Scientist: The surface this nanobody covers is a strand, its neighbouring loops and a greasy C-terminal stretch of a PEP-CTERM protein-sorting domain-containing protein from an unclassified Sphingomonas.

The target is MRITMKAAFAMAAIGLAPVSAEAATLMVGPLAAVGMGPQGTTGNSILTYAVGANAHITAVRHALTLTTVGYSWLNEQVVLFGNSEETRAAWTPGYELAEHGTMTYTGMTDLTAIGLDFFLLEDGLLKLEFTDIYNDGVEGRAFWQDVRLEITYDTGMARVPEPASWALMIVGIGAVGGAARYRRRPMRVTVG

The starting binder is QVQLVESGGGLVQAGDSLRLSCAASGRLSSYMKMGWFRQAPGKERERVASIDPDGGSTDYADSVKGRFTISRDNAKRTLYLQMNTLKPEDTAVYYCAAWNLSGYSYWGQGTQVTVSS

Predicted structure:
Amino acid sequence: MRITMKAAFAMAAIGLAPVSAEAATLMVGPLAAVGMGPQGTTGNSILTYAVGANAHITAVRHALTLTTVGYSWLNEQVVLFGNSEETRAAWTPGYELAEHGTMTYTGMTDLTAIGLDFFLLEDGLLKLEFTDIYNDGVEGRAFWQDVRLEITYDTGMARVPEPASWALMIVGIGAVGGAARYRRRPMRVTVG
Amino acid sequence: QVQLVESGGGLVQAGDSLRLSCAASGRLSSYMKMGWFRQAPGKERERVASIDPDGGSTDYADSVKGRFTISRDNAKRTLYLQMNTLKPEDTAVYYCAAWNLSGYSYWGQGTQVTVSS
Repeated sequence: MRITMKAAFAMAAIGLAPVSAEAATLMVGPLAAVGMGPQGTTGNSILTYAVGANAHITAVRHALTLTTVGYSWLNEQVVLFGNSEETRAAWTPGYELAEHGTMTYTGMTDLTAIGLDFFLLEDGLLKLEFTDIYNDGVEGRAFWQDVRLEITYDTGMARVPEPASWALMIVGIGAVGGAARYRRRPMRVTVG
Repeated sequence: QVQLVESGGGLVQAGDSLRLSCAASGRLSSYMKMGWFRQAPGKERERVASIDPDGGSTDYADSVKGRFTISRDNAKRTLYLQMNTLKPEDTAVYYCAAWNLSGYSYWGQGTQVTVSS
């Protein structure tokens, strides 16, 4: 607890206090998670956090260790972020490596800079689902360890416009090169 | 991991309609935000429209609002752009794009749309 919004009520007699968005951080973890298959597969780890009605999710900082074995590759492990009804963003921390293995990933992503920011609904719930998108429910293939996320959100009514600047940022960082180093896996090459 | 191929471009008259399609390969595409971008000769590539992974939210550049409609069919892994009331100013190469929060984006080769007056 701390700051009381009574200052806003006190100013009601004078008429005006600006309503401002306040940035806040949801701390997730440390925790472990597993991916068992595509979205909705039984056994996928699902995390739900009460953040606040209509909160605006704007950034994610992460640190984690991801292990895949067998036919599950690091670049196939996807975390889905959304509100209680919709998937709004996907995250593939291992996107660079078409291989199984163990890797540690750290980083920070400004979601508004790439147009992946989103709003929670009236229930204020943030949902994360850990997926292994080419797995058909086989256990023991994908382990997320020591997962720590710092999820930045605003609680005000501010709306960030979706300007052409994030389109230029996507063009500037977009490359075909990572996908060109694709290593074929016998049981993973399917016509989708 | 994702390949994108556009189709449906062509030469049309002002006032005509066209529908662009973008075929996406790979399961990751169904989880990605997707959009259409365009680039006229000598100009920077600009966003035309974007759509969230599950299709729940769309956004449009001011210059195309009310005339263009973006949609996606995740079962077919296809992105669409319905372009109505085309103007000569819409002449450009149109690109399909998909991206997620890792900062990596995938692009098609583009399809030419030419609108004559």

Colleague: Every structure and binding effect we discuss is computed, not measured. Numbering is sequential along each chain, without an antibody scheme. The binder's CDR1 lies near target Ile133, CDR2 near Arg88, and CDR3 along Ala90 to Tyr95. Mutations are always in the binder, and each variant is compared with the parent sequence, the best so far.

Scientist: Is the p.Ser57Tyr, p.Asn100Asp variant predicted to be the better binder?

Colleague: Yes, predicted better, so it becomes the parent sequence. In CDR2, serine hardly reaches target Arg88, whereas tyrosine rests against it, plausibly adding buried surface. In CDR3, Asp100 keeps asparagine's contact with target Ala90 and hydrogen bond to Thr92. Neither mutation can take sole credit.

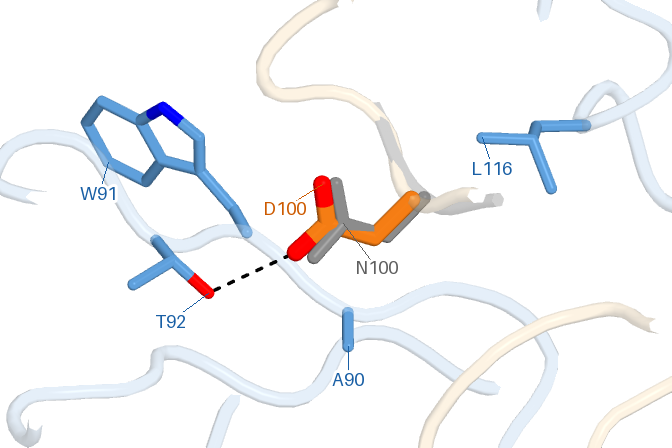
The p.Asn100Asp site near target Ala90 and Thr92, with the old side chain gray, the new one orange and target residues blue. In every panel, a dashed line is a polar contact in that particular model; a bond that most other predictions lack is treated as absent in the text.

Scientist: Say whether p.Asp52Ser, p.Tyr104Met and p.Ser105Asp raise predicted binding.

Colleague: They do, and all are carried forward. Ser52 gives up a salt bridge to target Arg88, which is evidently dispensable here. Met104 keeps the contact with target Tyr95, and Asp105 settles against Ile170. Binder Phe37 and Pro53 gain contacts with target Trp166 and Thr87, so better overall seating may explain it.

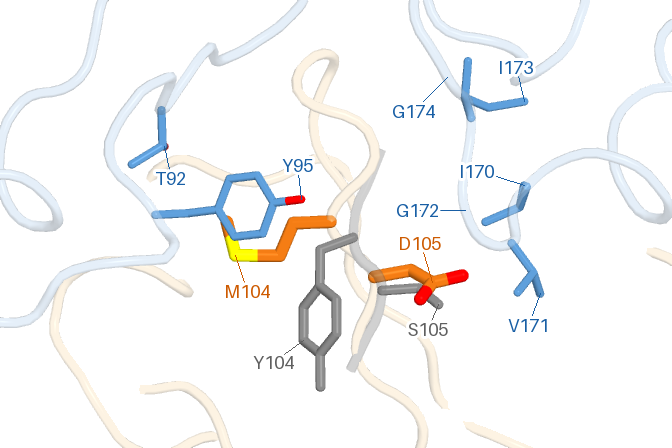
The p.Tyr104Met and p.Ser105Asp sites near target Tyr95 and Ile170.

Scientist: Does the variant with p.Arg27Ser, p.Tyr57Glu and p.Trp99Thr weaken or strengthen the modelled association?

Colleague: It weakens it greatly, leaving no reliable placement. In the parent sequence, Arg27 hydrogen-bonds to target Ile133 and Tyr134, Tyr57 covers Arg88, and Trp99 touches Leu116, Trp166 and Ile170 while bonding to the Ile114 backbone. Shrinking all three probably removes too much support.

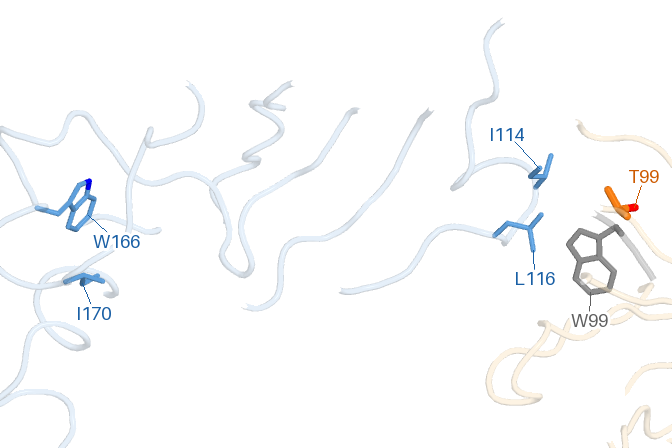
The p.Trp99Thr site with target Ile114, Leu116, Trp166 and Ile170.

Scientist: With p.Leu28Ser, p.Ser52Pro and p.Gly56Pro, is the predicted binder stronger or weaker than the parent sequence?

Colleague: Weaker. Serine largely loses leucine's hydrophobic contact with target Ile133. The prolines only graze target Arg88 and Glu86, but might constrain CDR2 unfavorably. A new hydrogen bond from binder Tyr57 to target Glu86 does not compensate.

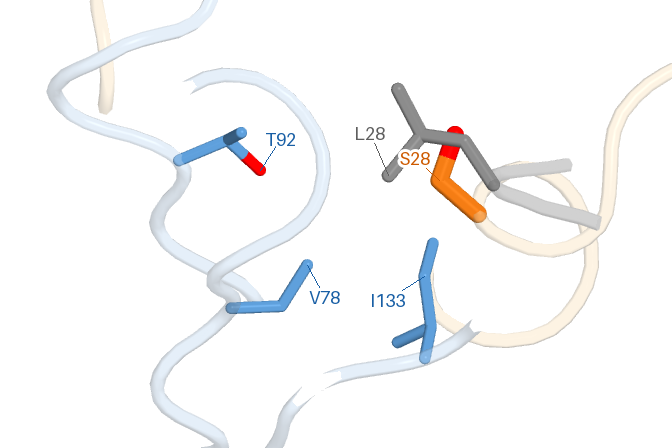
The p.Leu28Ser site with target Val78, Thr92 and Ile133.

Scientist: Are p.Tyr31Arg, p.Asp54Asn and p.Gly56Ile together expected to keep, gain or lose binding?

Colleague: They are likely to lose a great deal, and no dependable pose emerges. Tyr31 in the parent sequence lies against target Leu80 and Ile133 and bonds to the Gln39 backbone, while Asp54 bonds to the Thr87 backbone. Arginine may suit that hydrophobic patch poorly, though either CDR2 mutation could contribute.

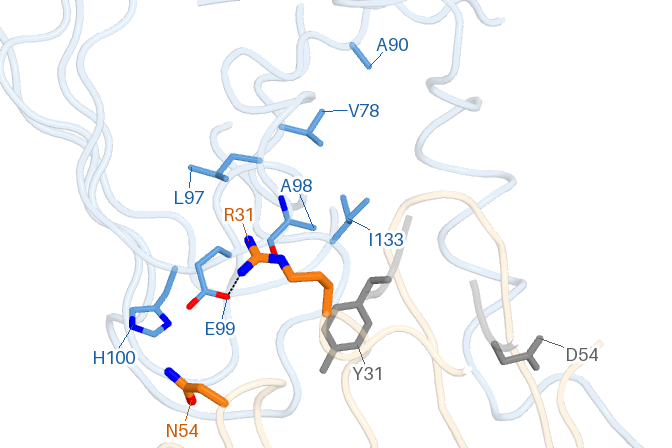
The p.Tyr31Arg and p.Asp54Asn sites, with target residues including Val78, Ala90 and Ile133.

Scientist: Is the p.Tyr31Gly, p.Leu101Phe variant predicted to bind better?

Colleague: No, far worse. Phe101 keeps leucine's backbone bonds and touches more of the target pocket around Phe81, Trp91 and Leu111. But Gly31 has no ring to cover target Leu80 and Ile133, the binder shifts, and its Arg27 and Leu28 lose contacts. A looser CDR1 may outweigh a fuller pocket, or phenylalanine may be too bulky.

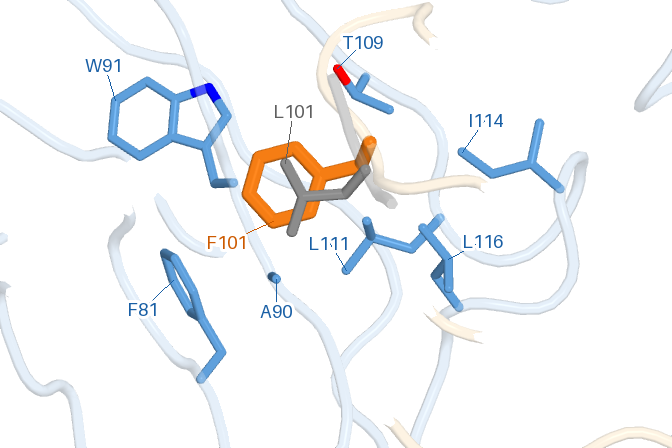
The p.Leu101Phe site among target Phe81, Trp91, Leu111 and Leu116.

Scientist: Do p.Gly26Tyr and p.Gly56Arg raise computed binding?

Colleague: They don't; it is about flat, and the parent sequence stays. Tyr26, like glycine, only skims target Tyr134. Arg56 adds a hydrogen bond to the target's Glu85 backbone, but the pose moves and binder Phe37 and Trp99 leave target Trp166. Gains and losses may cancel.

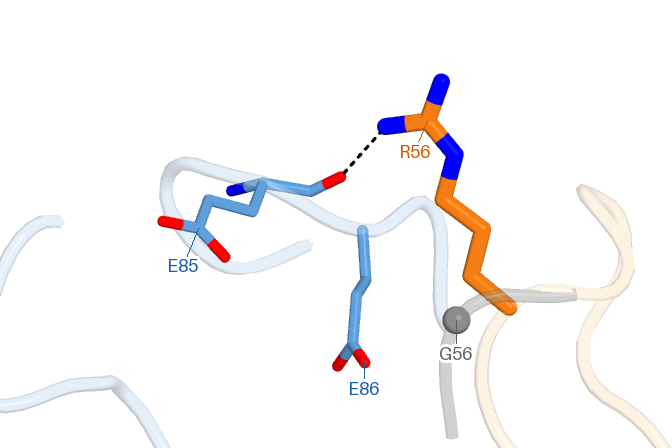
The p.Gly56Arg site beside target Glu85 and Glu86.

Scientist: Do p.Arg27Thr, p.Ser50His and p.Asp100Leu weaken or strengthen the predicted association?

Colleague: They weaken it sharply. Leu100 still touches target Ala90, but its hydrocarbon side chain cannot replace aspartate's hydrogen bonds to Thr92. Thr27 loses the bonds to target Ile133 and Tyr134, and His50 finds no lasting partner. Losing two polar anchors probably matters, and framework contacts with target Trp166 also disappear.

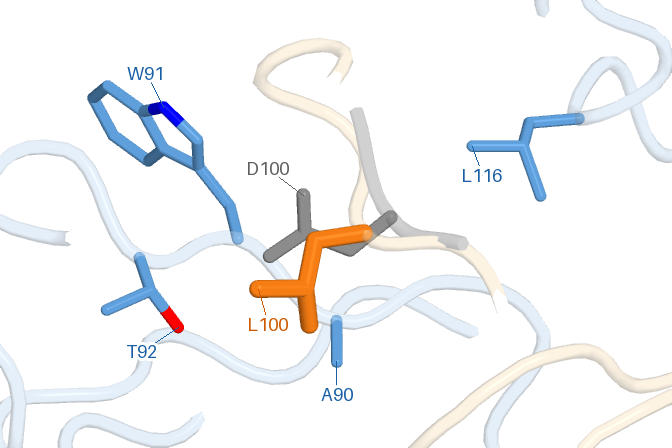
The p.Asp100Leu site with target Ala90, Trp91 and Thr92.

Scientist: Which describes the p.Tyr31Gln, p.Pro53Gly, p.Asp100Gly variant in the predictions, a stronger binder or a weaker one?

Colleague: A much weaker one, with no trustworthy bound position. It removes the ring on target Leu80, the proline against Thr87 and Arg88, and the carboxylate at Thr92. Two glycines could also make the loops floppier, raising the cost of ordering them.

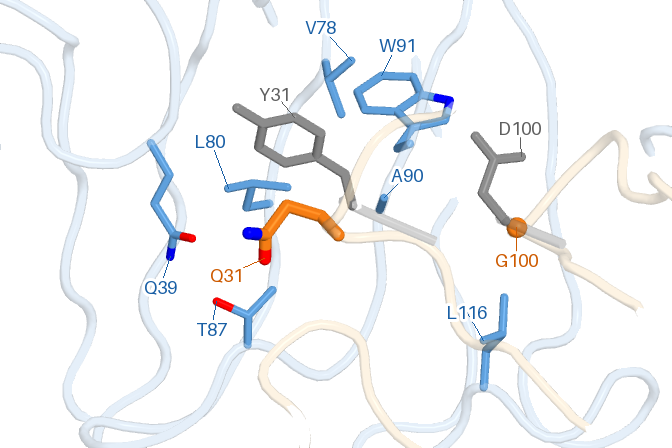
The p.Tyr31Gln and p.Asp100Gly sites near target Leu80 and Ala90, with the variant overlaid on the earlier pose.

Scientist: Should we expect p.Leu28Ile, p.Leu101Ile and p.Ser102Ala to keep, gain or lose binding?

Colleague: They are likely to gain, and this becomes the parent sequence. Ile28 reaches target Val78 and Thr92 as well as Ile133. Ile101 keeps its backbone bonds while adding contacts with target Ala89, Thr109 and Leu116. Ala102 stays against target Thr92 and Tyr95 without serine's hydrogen bond. Better hydrophobic fit seems to outweigh that loss and those at binder Tyr31 and Phe37 as the pose shifts.

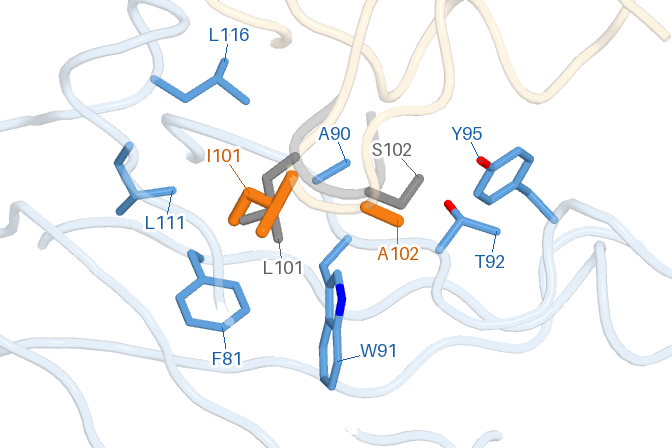
The p.Leu101Ile and p.Ser102Ala sites with target Phe81, Trp91, Thr92 and Tyr95.

Scientist: Is the variant with p.Arg27Phe, p.Tyr57Asn and p.Asp100Met predicted to be better?

Colleague: No, much worse. Asn57 gains a hydrogen bond to target Arg88, but Phe27 and Met100 merely lean on Ile133 and Thr92, where their predecessors formed hydrogen bonds. Binder Ile101 also loses its bond to target Thr109. Nonpolar bulk seems a poor substitute for those links.

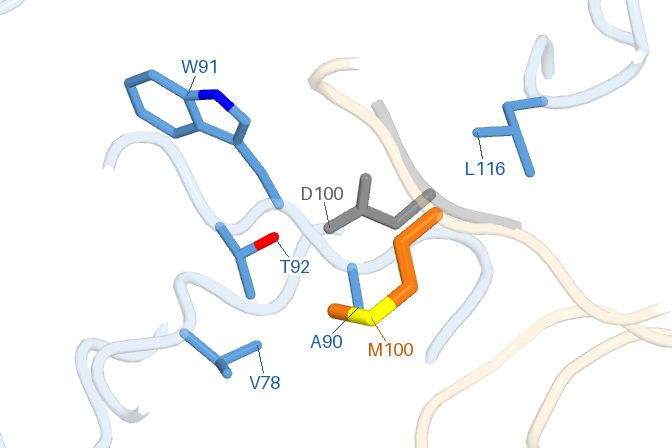
The p.Asp100Met site with target Ala90, Trp91 and Thr92.

Scientist: Say whether p.Asp54Tyr with p.Ala102Met raises modelled binding.

Colleague: It doesn't; it lowers it. Tyr54 trades the bond to the target's Thr87 backbone for one to Gln39. Met102 adds contacts with target His62, Trp91 and Pro93. The added contacts don't explain the decline, though the shifted pose may mean the larger side chains fit awkwardly.

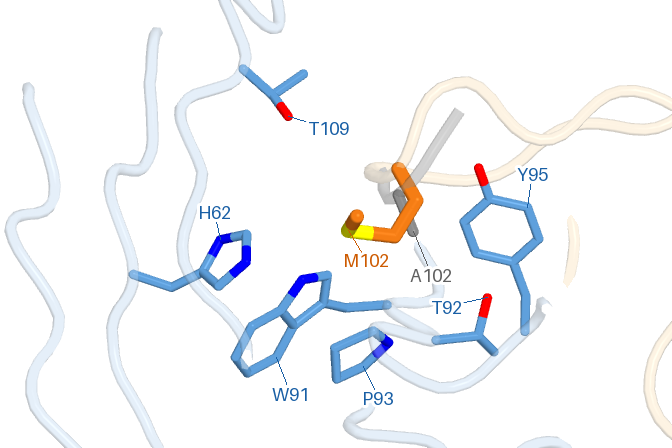
The p.Ala102Met site with target His62, Trp91, Pro93 and Tyr95.

Scientist: Do p.Lys33Leu, p.Asp100Asn and p.Ala102His weaken or strengthen the computed association?

Colleague: They weaken it severely. Leu33 still touches target Leu116 but lacks lysine's amine for the Gly115 backbone. Asn100 keeps one bond to target Thr92 and loses the one to its backbone. His102 adds a bond to target Trp91, but its bulk may help displace the binder.

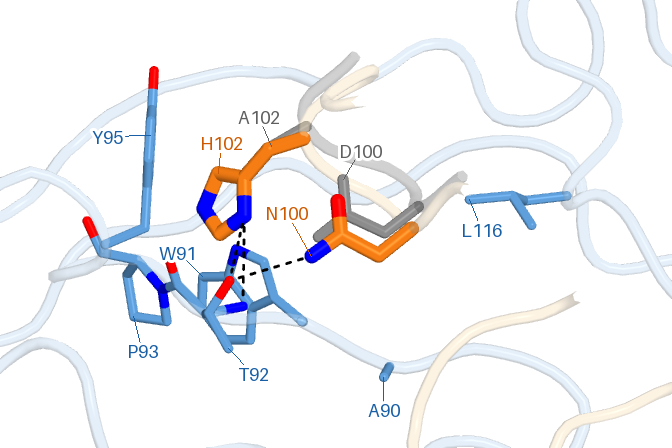
The p.Ala102His and p.Asp100Asn sites near target Trp91 and Thr92, with the old binder overlaid on the new pose.

Scientist: Do p.Tyr57Phe, p.Asp100Glu and p.Gly103Met make a stronger or weaker predicted binder?

Colleague: A far weaker one. Phe57 still covers target Arg88, Glu100 keeps both bonds to Thr92, and Met103 finds no consistent partner, so the mutated residues' contacts explain little. The longer acid or the loss of glycine may distort CDR3, since binder Ile101 loses its bond to target Thr109.

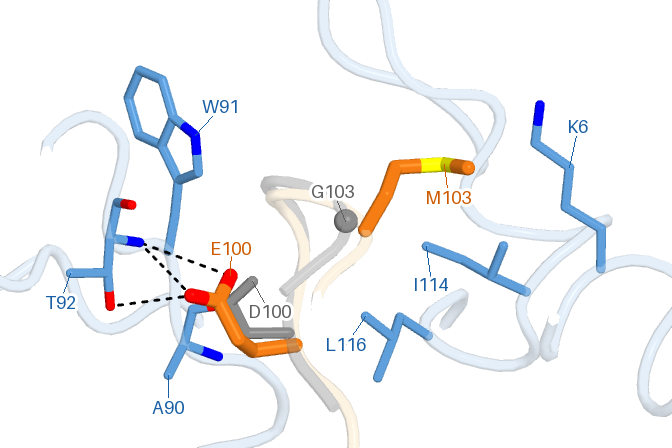
The p.Asp100Glu and p.Gly103Met sites, with target residues including Trp91 and Thr92.

Scientist: Is the p.Gly26Pro, p.Ile28Ala, p.Ser52Thr variant expected to keep, gain or lose binding?

Colleague: It is likely to keep it, and the parent sequence stays. Pro26 has no stable contact, and Ala28 surrenders most of isoleucine's packing around target Ile133. Thr52 now rests on target Arg88, perhaps compensating. Position 28 can apparently shrink, at least in this combination.

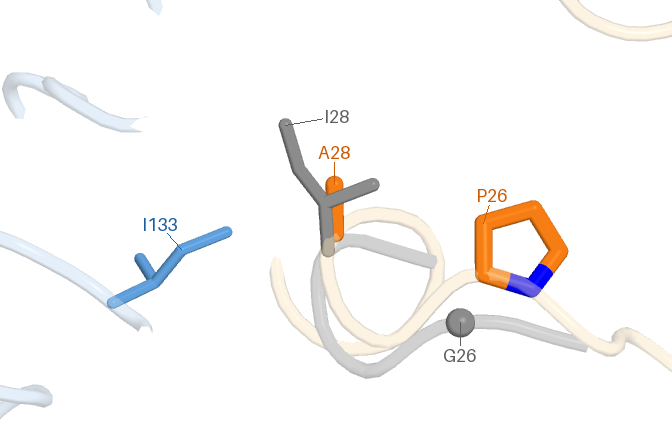
The p.Ile28Ala and p.Gly26Pro sites near target Ile133, with the old binder overlaid on the new pose.

Scientist: Which design is best overall?

Colleague: The one carrying p.Leu28Ile, p.Asp52Ser, p.Ser57Tyr, p.Asn100Asp, p.Leu101Ile, p.Ser102Ala, p.Tyr104Met and p.Ser105Asp. It is predicted to bind far better than the start, with a confidently modelled interface.

Its sequence is QVQLVESGGGLVQAGDSLRLSCAASGRISSYMKMGWFRQAPGKERERVASISPDGGYTDYADSVKGRFTISRDNAKRTLYLQMNTLKPEDTAVYYCAAWDIAGMDYWGQGTQVTVSS

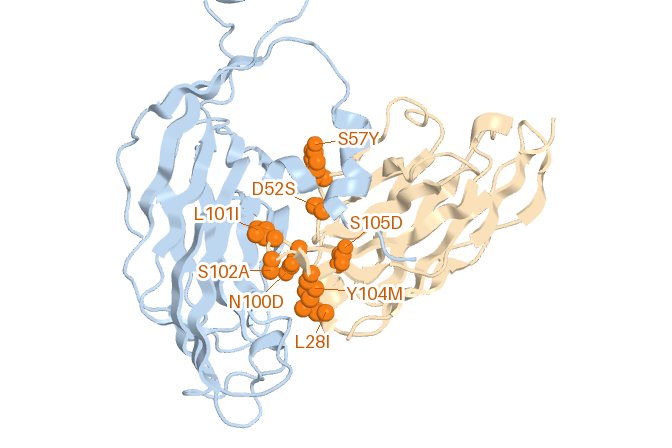
The whole final complex, with the target pale blue, the binder pale orange and side chains differing from the start as orange spheres.

Scientist: What does this target want from a binder?

Colleague: The predictions favor a CDR3 fastened to the target's strand. Binder Ile101 pairs its backbone with target Ala90 and fills the hydrophobic pocket, Asp100 bonds to Thr92, and small Ala102 fits against Tyr95. Around that core, they favor binder Arg27 and Lys33 bonding to target backbone, Tyr31 on the Leu80 patch, Trp99 against Leu116, Asp54 at Thr87 and Tyr57 on Arg88.

The framework's partner is less certain. In the final model, binder Phe37 and Trp107 meet the target's N-terminal segment, including Met5 and Ala8, instead of the C-terminal stretch, and binder Asp105 forms a salt bridge with target Arg2.

Since mutations came in groups, individual roles are inferred. Still, the predictions argue against replacing binder Arg27, Tyr31 or Asp100, enlarging position 102, or adding contacts at the expense of the anchoring hydrogen bonds.